# Editing a helical minibinder against an ESAT-6-like protein

The starting design is a 68-residue minibinder whose two helices lie along the helices of its target, an ESAT-6-like protein from Eubacteriales. All structures and binding outcomes here are computed predictions, not laboratory measurements.

Target sequence: MDGTIKVSTQELRSASSQFSSYGSEIQNLTSQMLSLISGITGAVWSGEAASAYQSKFAGLEADISKINKMIQEHVTDLNTMADEYDRAEQQAQQEASALKNNII

Starting design: MKELIKRFISVLEKAIAVGIKVIAVAAKLKPGKKHRRFRRKLRRLRRFVRRTIRKIRRVIRADRRRIS

Folding the sequences together gives this model.
Amino acid sequence: MDGTIKVSTQELRSASSQFSSYGSEIQNLTSQMLSLISGITGAVWSGEAASAYQSKFAGLEADISKINKMIQEHVTDLNTMADEYDRAEQQAQQEASALKNNII
Amino acid sequence: MKELIKRFISVLEKAIAVGIKVIAVAAKLKPGKKHRRFRRKLRRLRRFVRRTIRKIRRVIRADRRRIS
């Protein structure tokens, strides 16, 4: 009757895929931002002005790197949760099938 | 740069929305230690994302000369 359990497991797998996709996009955007910042501090500015600007962006870079790590941890956790729920459901189905076969 | 940051913020908001959906889904399944850890980690991510967005907006505001 209720597709809620199937939908819940599928939603975990879909969420894992979405998180992984967003993590990849964050990494790409981070690389593009770092490339622009590197060009500004290395090619356009020199001396004390570049140093001050780089210091502010170093703090942002560290924060963005943490976000990427946290997103990757969420992807890993989602995959692990989905695998665990799938295995528990598969084991329950196999046990139910074995009981039906023994009785019938 | 400004467009990159807008897209960066948009993707972060989408990721957090997916995480909130996961909490609702996981509450329907058998809760456990991993479910509680995921909730905690997601709460940390939300706080850190909000803090980071504020920092990014501050840097953009301060960088009037190099606006693109």

The binder's first helix lays Phe8, Val11 and Val18 along a largely nonpolar strip that includes the target's Phe19, Tyr22 and Ile26. Its second helix sets Phe38, Leu45 and Phe48 against the stretch around the target's Ile67, Met70 and His74. Salt bridges reach the target's Glu25, Asp63, Asp77 and Glu84.

Each design below is made from, and compared with, the best one so far, called the parent.

## K55R

What happens when arginine replaces Lys55 in the binder's second helix? Computed binding stays about the same. Either side chain rests against the target's Leu60 and forms a salt bridge with its Asp63, so the two positive groups appear interchangeable. The starting design remains the parent.

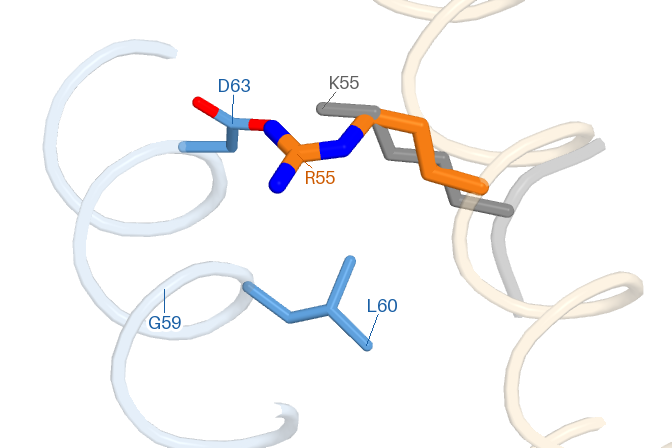
K55R, with the old side chain in gray, the new one in orange, and target residues Gly59, Leu60 and Asp63 in blue. Throughout, dashed lines are the polar contacts of just the one model drawn; the text counts only contacts that most of the models share.

## R66M

How does methionine fare in place of Arg66, near the end of the second helix? It makes little difference to computed binding and is not kept. Arginine leans on Trp45 in a target loop, whereas methionine finds no lasting partner. That arginine contact seems to contribute little.

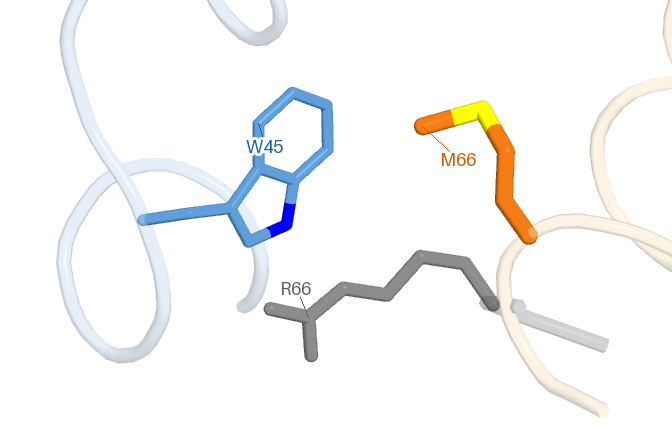
R66M near the target's Trp45, with the old binder laid onto the new pose.

## R66A

What if the same arginine is cut back to alanine? Computed binding holds level, and the parent stands. The lone methyl group makes no stable contact with the target, again suggesting that arginine's contact with Trp45 is dispensable.

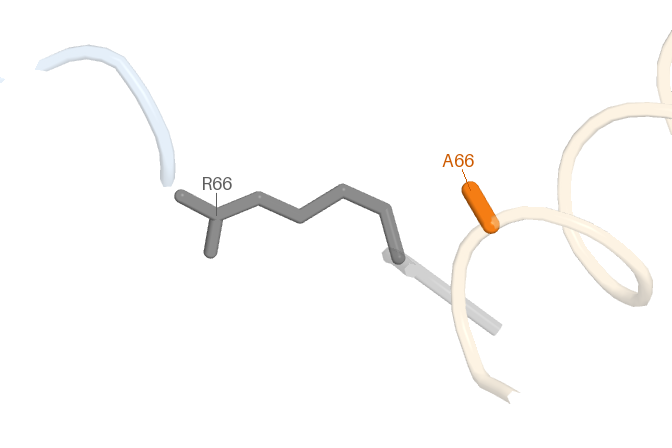
R66A, with the old binder laid onto the new pose and no target residue close enough to draw.

## A15I

What does isoleucine do in place of Ala15, midway along the binder's first helix? Computed binding goes up, and this design becomes the parent. Alanine reaches only the target's Tyr22, while isoleucine also meets its Phe19 and Ile71. The larger, branched side chain probably fills nonpolar space between the target's helices that alanine leaves open.

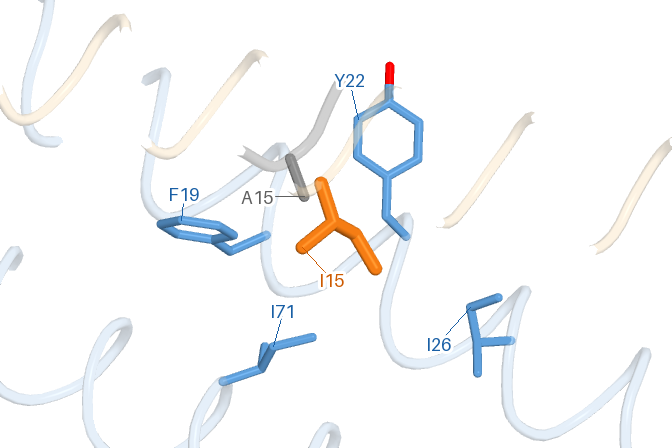
A15I among target residues Phe19, Tyr22, Ile26 and Ile71.

## L29H/F38M/F48Y

What comes of combining L29H in the binder's loop with F38M and F48Y in its second helix? Together they leave computed binding about where it was, so none is carried forward.

Like leucine, His29 touches the target's Ser8 and Tyr85, and it adds a hydrogen bond to Ser8. Tyr48 keeps phenylalanine's contacts and adds a hydrogen bond to the target's Asp63. Met38 retains the target's Met81 but gives up His74, Asp77 and Leu78. Gains and losses may cancel, or each may be small.

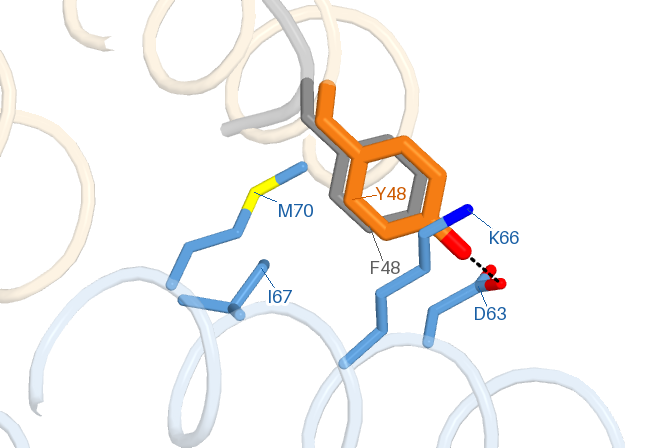
F48Y beside target residues Asp63, Lys66, Ile67 and Met70.

## L42N

How does the design respond when Leu42, in the second helix, becomes asparagine? Computed binding rises, and L42N joins A15I in the parent.

Leucine lies against the target's Phe19 and His74, with a backbone hydrogen bond to the latter. The polar asparagine only grazes His74, while the binder's Phe48 picks up the target's Met70. These contacts do not readily explain the gain.

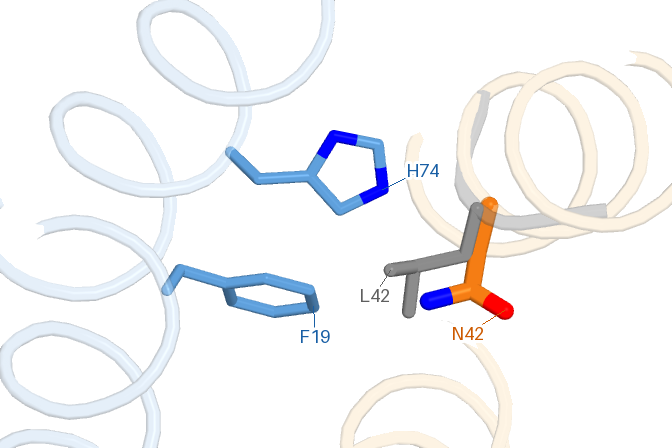
L42N with target residues Phe19 and His74.

## F48S

What if Phe48, on the same helix, shrinks to serine? There is no real change in computed binding, and the parent stays. The ring covers the target's Asp63, Lys66, Ile67 and Met70, whereas serine merely brushes the last two. A broad contact is apparently not always an important one.

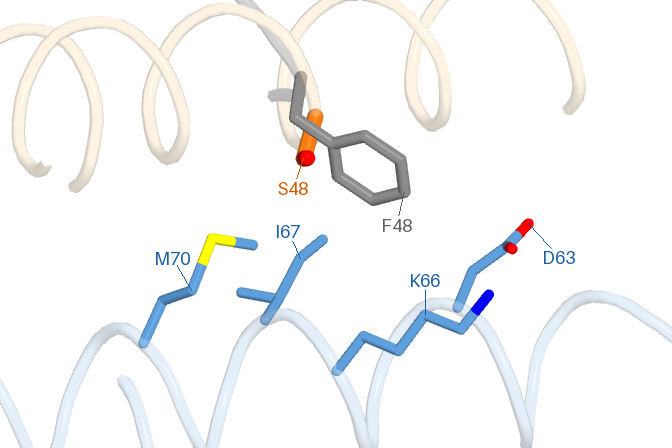
F48S facing target residues Asp63, Lys66, Ile67 and Met70.

## F48H

How does histidine compare with the binder's Phe48? The two give similar computed binding, so phenylalanine remains. Histidine's polar ring covers the same target residues and adds a hydrogen bond to the backbone of the target's Asp63. That bond may do little more than replace one to water.

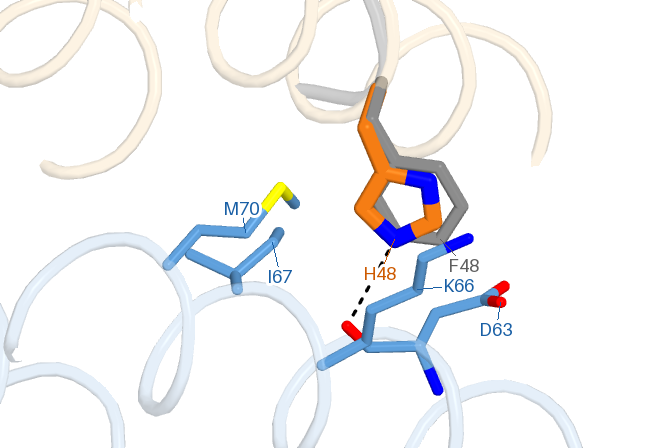
F48H alongside target residues Asp63, Lys66, Ile67 and Met70.

## V22Y/L29N/K41L

What follows from V22Y in the first helix, L29N in the loop and K41L in the second helix? Computed binding goes down, and the edits are dropped.

The binder's Val22 touches the target's Ala15 and Leu78. Tyrosine keeps Ala15 but trades Leu78 for Glu11 and a hydrogen bond to Gln18. Asn29 meets the target's Val7 in place of Ser8, Leu12 and Tyr85. Uncharged Leu41 loses the salt bridge to the target's Asp77, although the binder's Arg37 takes it up. Poorer nonpolar packing could explain the decline, but no single edit can be blamed.

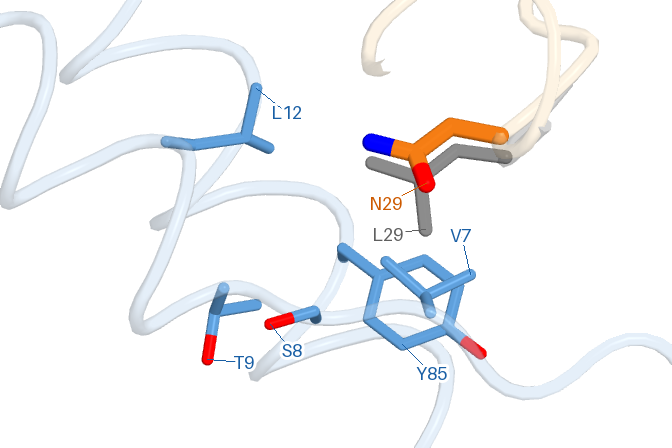
L29N with target residues Val7, Ser8, Thr9, Leu12 and Tyr85.

## F48D

What does a negative charge do when aspartate replaces the binder's Phe48? Computed binding is essentially unmoved, and the parent is retained. Of the ring's target partners, aspartate keeps only Met70, and it forms no salt bridge with nearby Lys66. The position seems tolerant of charge as well as size.

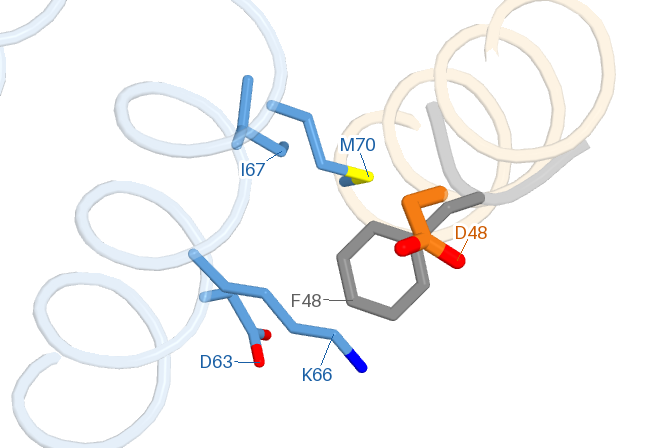
F48D near target residues Asp63, Lys66, Ile67 and Met70.

## L45Y

How does tyrosine serve in place of Leu45, in the middle of the second helix? It lowers computed binding, so leucine stays.

Leucine sits against the target's Phe19, Met70 and His74. Tyrosine exchanges Phe19 for Ile67 and Ile71, while the binder's Ile15 loses its own contact with Ile71. The bulky, hydroxyl-tipped ring may crowd a region that leucine and isoleucine already fill well.

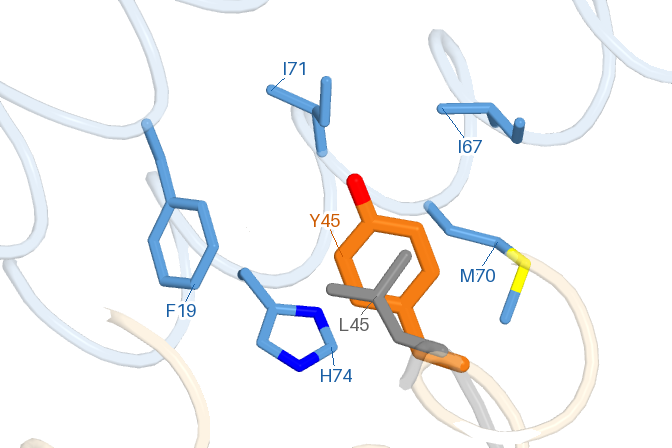
L45Y among target residues Phe19, Ile67, Met70, Ile71 and His74.

## F48M

What about flexible methionine instead of the binder's Phe48? Computed binding comes out much the same, and the edit is set aside. Methionine keeps the target's Lys66, Ile67 and Met70 but lets go of its Asp63. As with the other replacements here, nothing seems to depend on the aromatic ring.

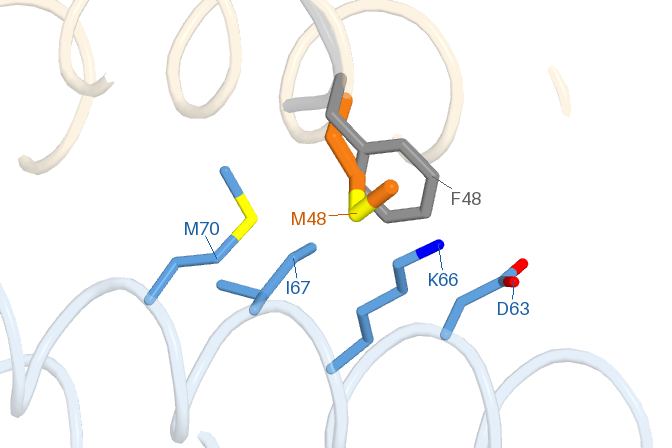
F48M next to target residues Asp63, Lys66, Ile67 and Met70.

## F38T

What happens when Phe38, early in the second helix, becomes threonine? Computed binding falls, and the parent keeps phenylalanine. The ring spans the target's His74, Asp77 and Leu78, while threonine only skims His74 and Met81. The binder's Leu45 also loses His74. A short polar side chain probably leaves too much of this patch uncovered.

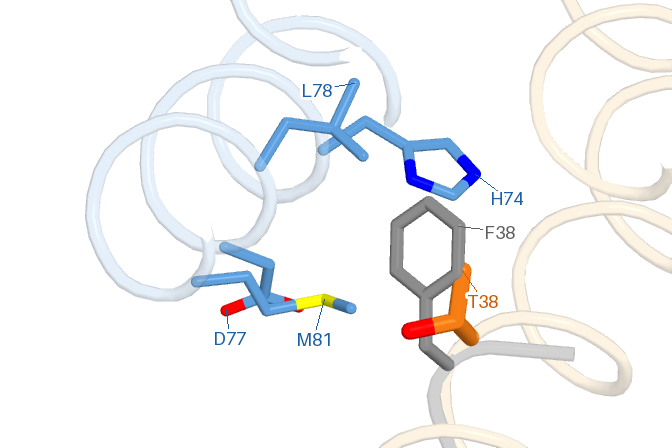
F38T opposite target residues His74, Asp77, Leu78 and Met81.

## K30V

Does swapping the binder's loop residue Lys30 for valine matter? Computed binding hardly shifts, so the parent is unchanged. Lysine makes a backbone hydrogen bond to the target's Tyr85, and valine instead rests on its Met81. The exchange of a polar contact for a nonpolar one appears roughly even.

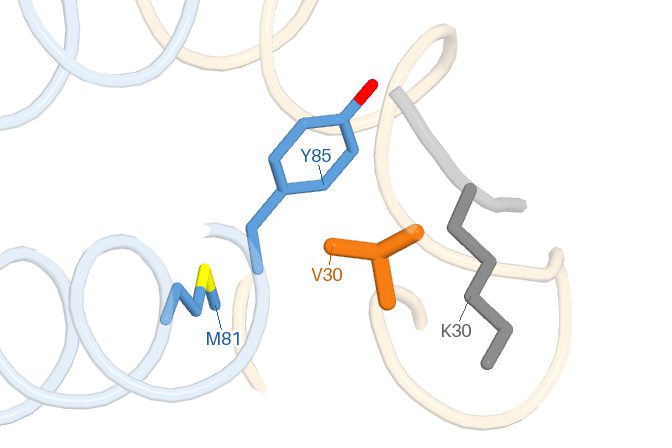
K30V with target residues Met81 and Tyr85.

## F38M

How does methionine perform in place of the binder's Phe38 when it is the only edit? It roughly matches the parent in computed binding and is not adopted. Methionine keeps the target's His74 and Leu78 and reaches Met81 instead of Asp77. Set beside the threonine result, this suggests that the position needs nonpolar reach, with or without a ring.

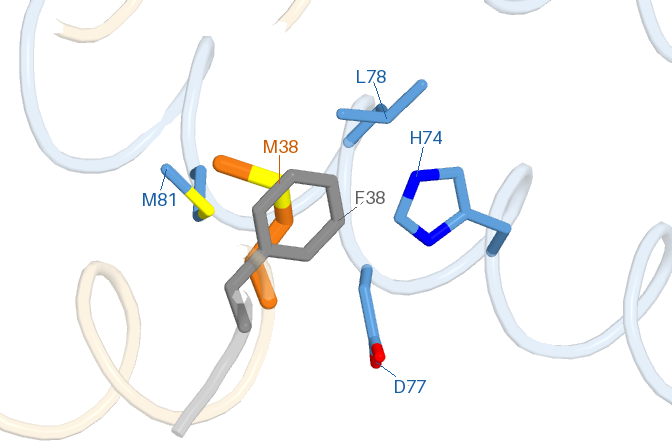
F38M beside target residues His74, Asp77, Leu78 and Met81.

## I5T/D63L/R66L

What results from I5T in the first helix together with D63L and R66L at the end of the second? Computed binding goes up, and all three edits enter the parent.

Binder position 5 only grazes the target's Met33, before and after. In the previous parent, the binder's Asp63 and Arg66 make just glancing contact with the target's Tyr53 and Trp45, respectively. Now Leu63 settles against the target's Ile37 and Tyr53, and Leu66 against its Trp45 and Tyr53. Leucines plausibly suit this aromatic, largely nonpolar patch better than charged residues do. Methionine or alanine alone at position 66 brings no gain, however, and no design isolates any of these three edits.

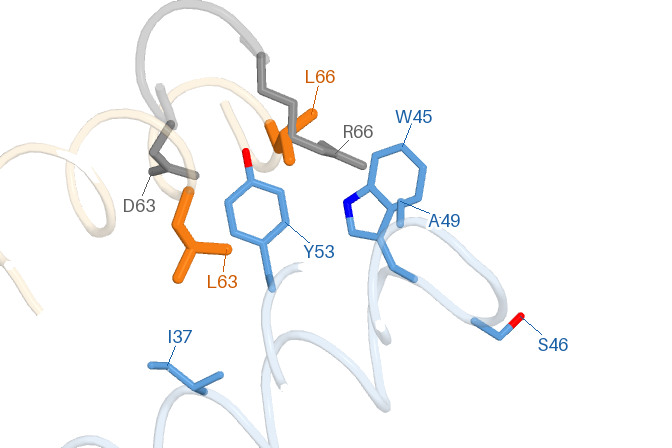
D63L/R66L with target residues Ile37, Trp45, Ser46, Ala49 and Tyr53.

## F8L

What if Phe8, in the binder's first helix, is trimmed to leucine? Computed binding stays close to the parent's, and phenylalanine is kept. Both side chains touch the target's Ile26 and Leu29, but leucine meets its Met33 instead of Thr30 and Ile64. A somewhat smaller nonpolar residue seems adequate here.

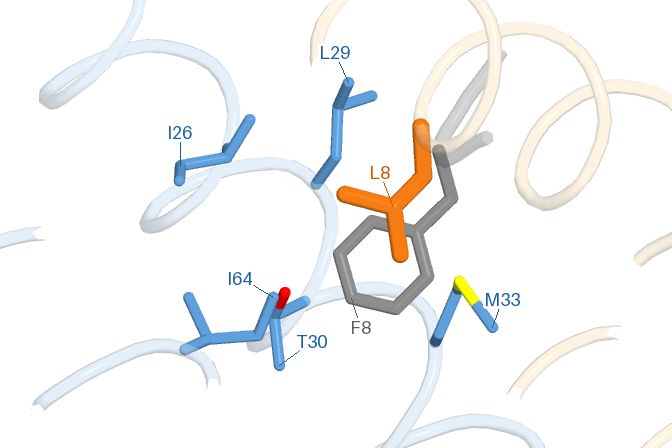
F8L among target residues Ile26, Leu29, Thr30, Met33 and Ile64.

## What this target wants from a binder

The best design overall carries I5T/A15I/L42N/D63L/R66L. Its computed binding is far above that of the start, and its interface is predicted with confidence.

Final design: MKELTKRFISVLEKIIAVGIKVIAVAAKLKPGKKHRRFRRKNRRLRRFVRRTIRKIRRVIRALRRLIS

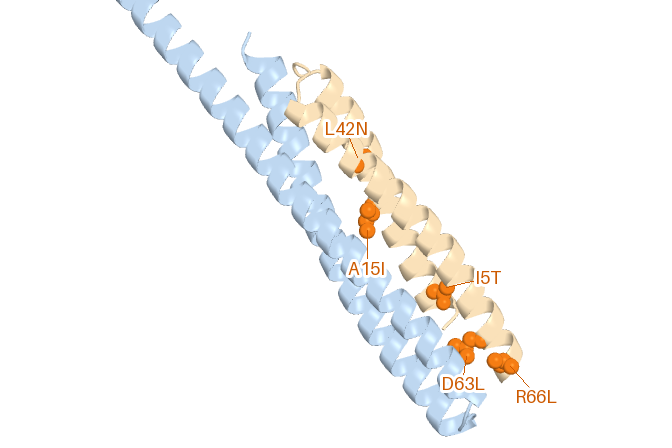
The whole final complex, with the target in pale blue, the binder in pale orange and the side chains that differ from the start as orange spheres.

The predictions favor a long nonpolar face fitted to the target's helices. At its center, they prefer isoleucine to alanine at binder position 15, reaching the target's Phe19, Tyr22 and Ile71, and leucine to tyrosine at neighboring position 45. Position 38 does best with a sizable nonpolar residue, phenylalanine or methionine, over the target's His74 and Leu78. Asparagine is favored over leucine at position 42, for reasons that remain unclear.

Near the target's Trp45 and Tyr53, the predictions favor leucines at binder positions 63 and 66, though only tested together and alongside Thr5. The binder's Arg7, Lys34, Lys41 and Lys55 supply modelled salt bridges to the target's Glu25, Glu84, Asp77 and Asp63, respectively. Binder position 48 accepts every replacement tried, and positions 8, 30 and 55 accept leucine, valine and arginine in turn.

The changes to avoid, by these predictions, are tyrosine at position 45, a short polar residue such as threonine at position 38, and the combination V22Y/L29N/K41L. Added contacts alone do not reliably raise computed binding, and what seems to count more is how well a side chain fits the space available.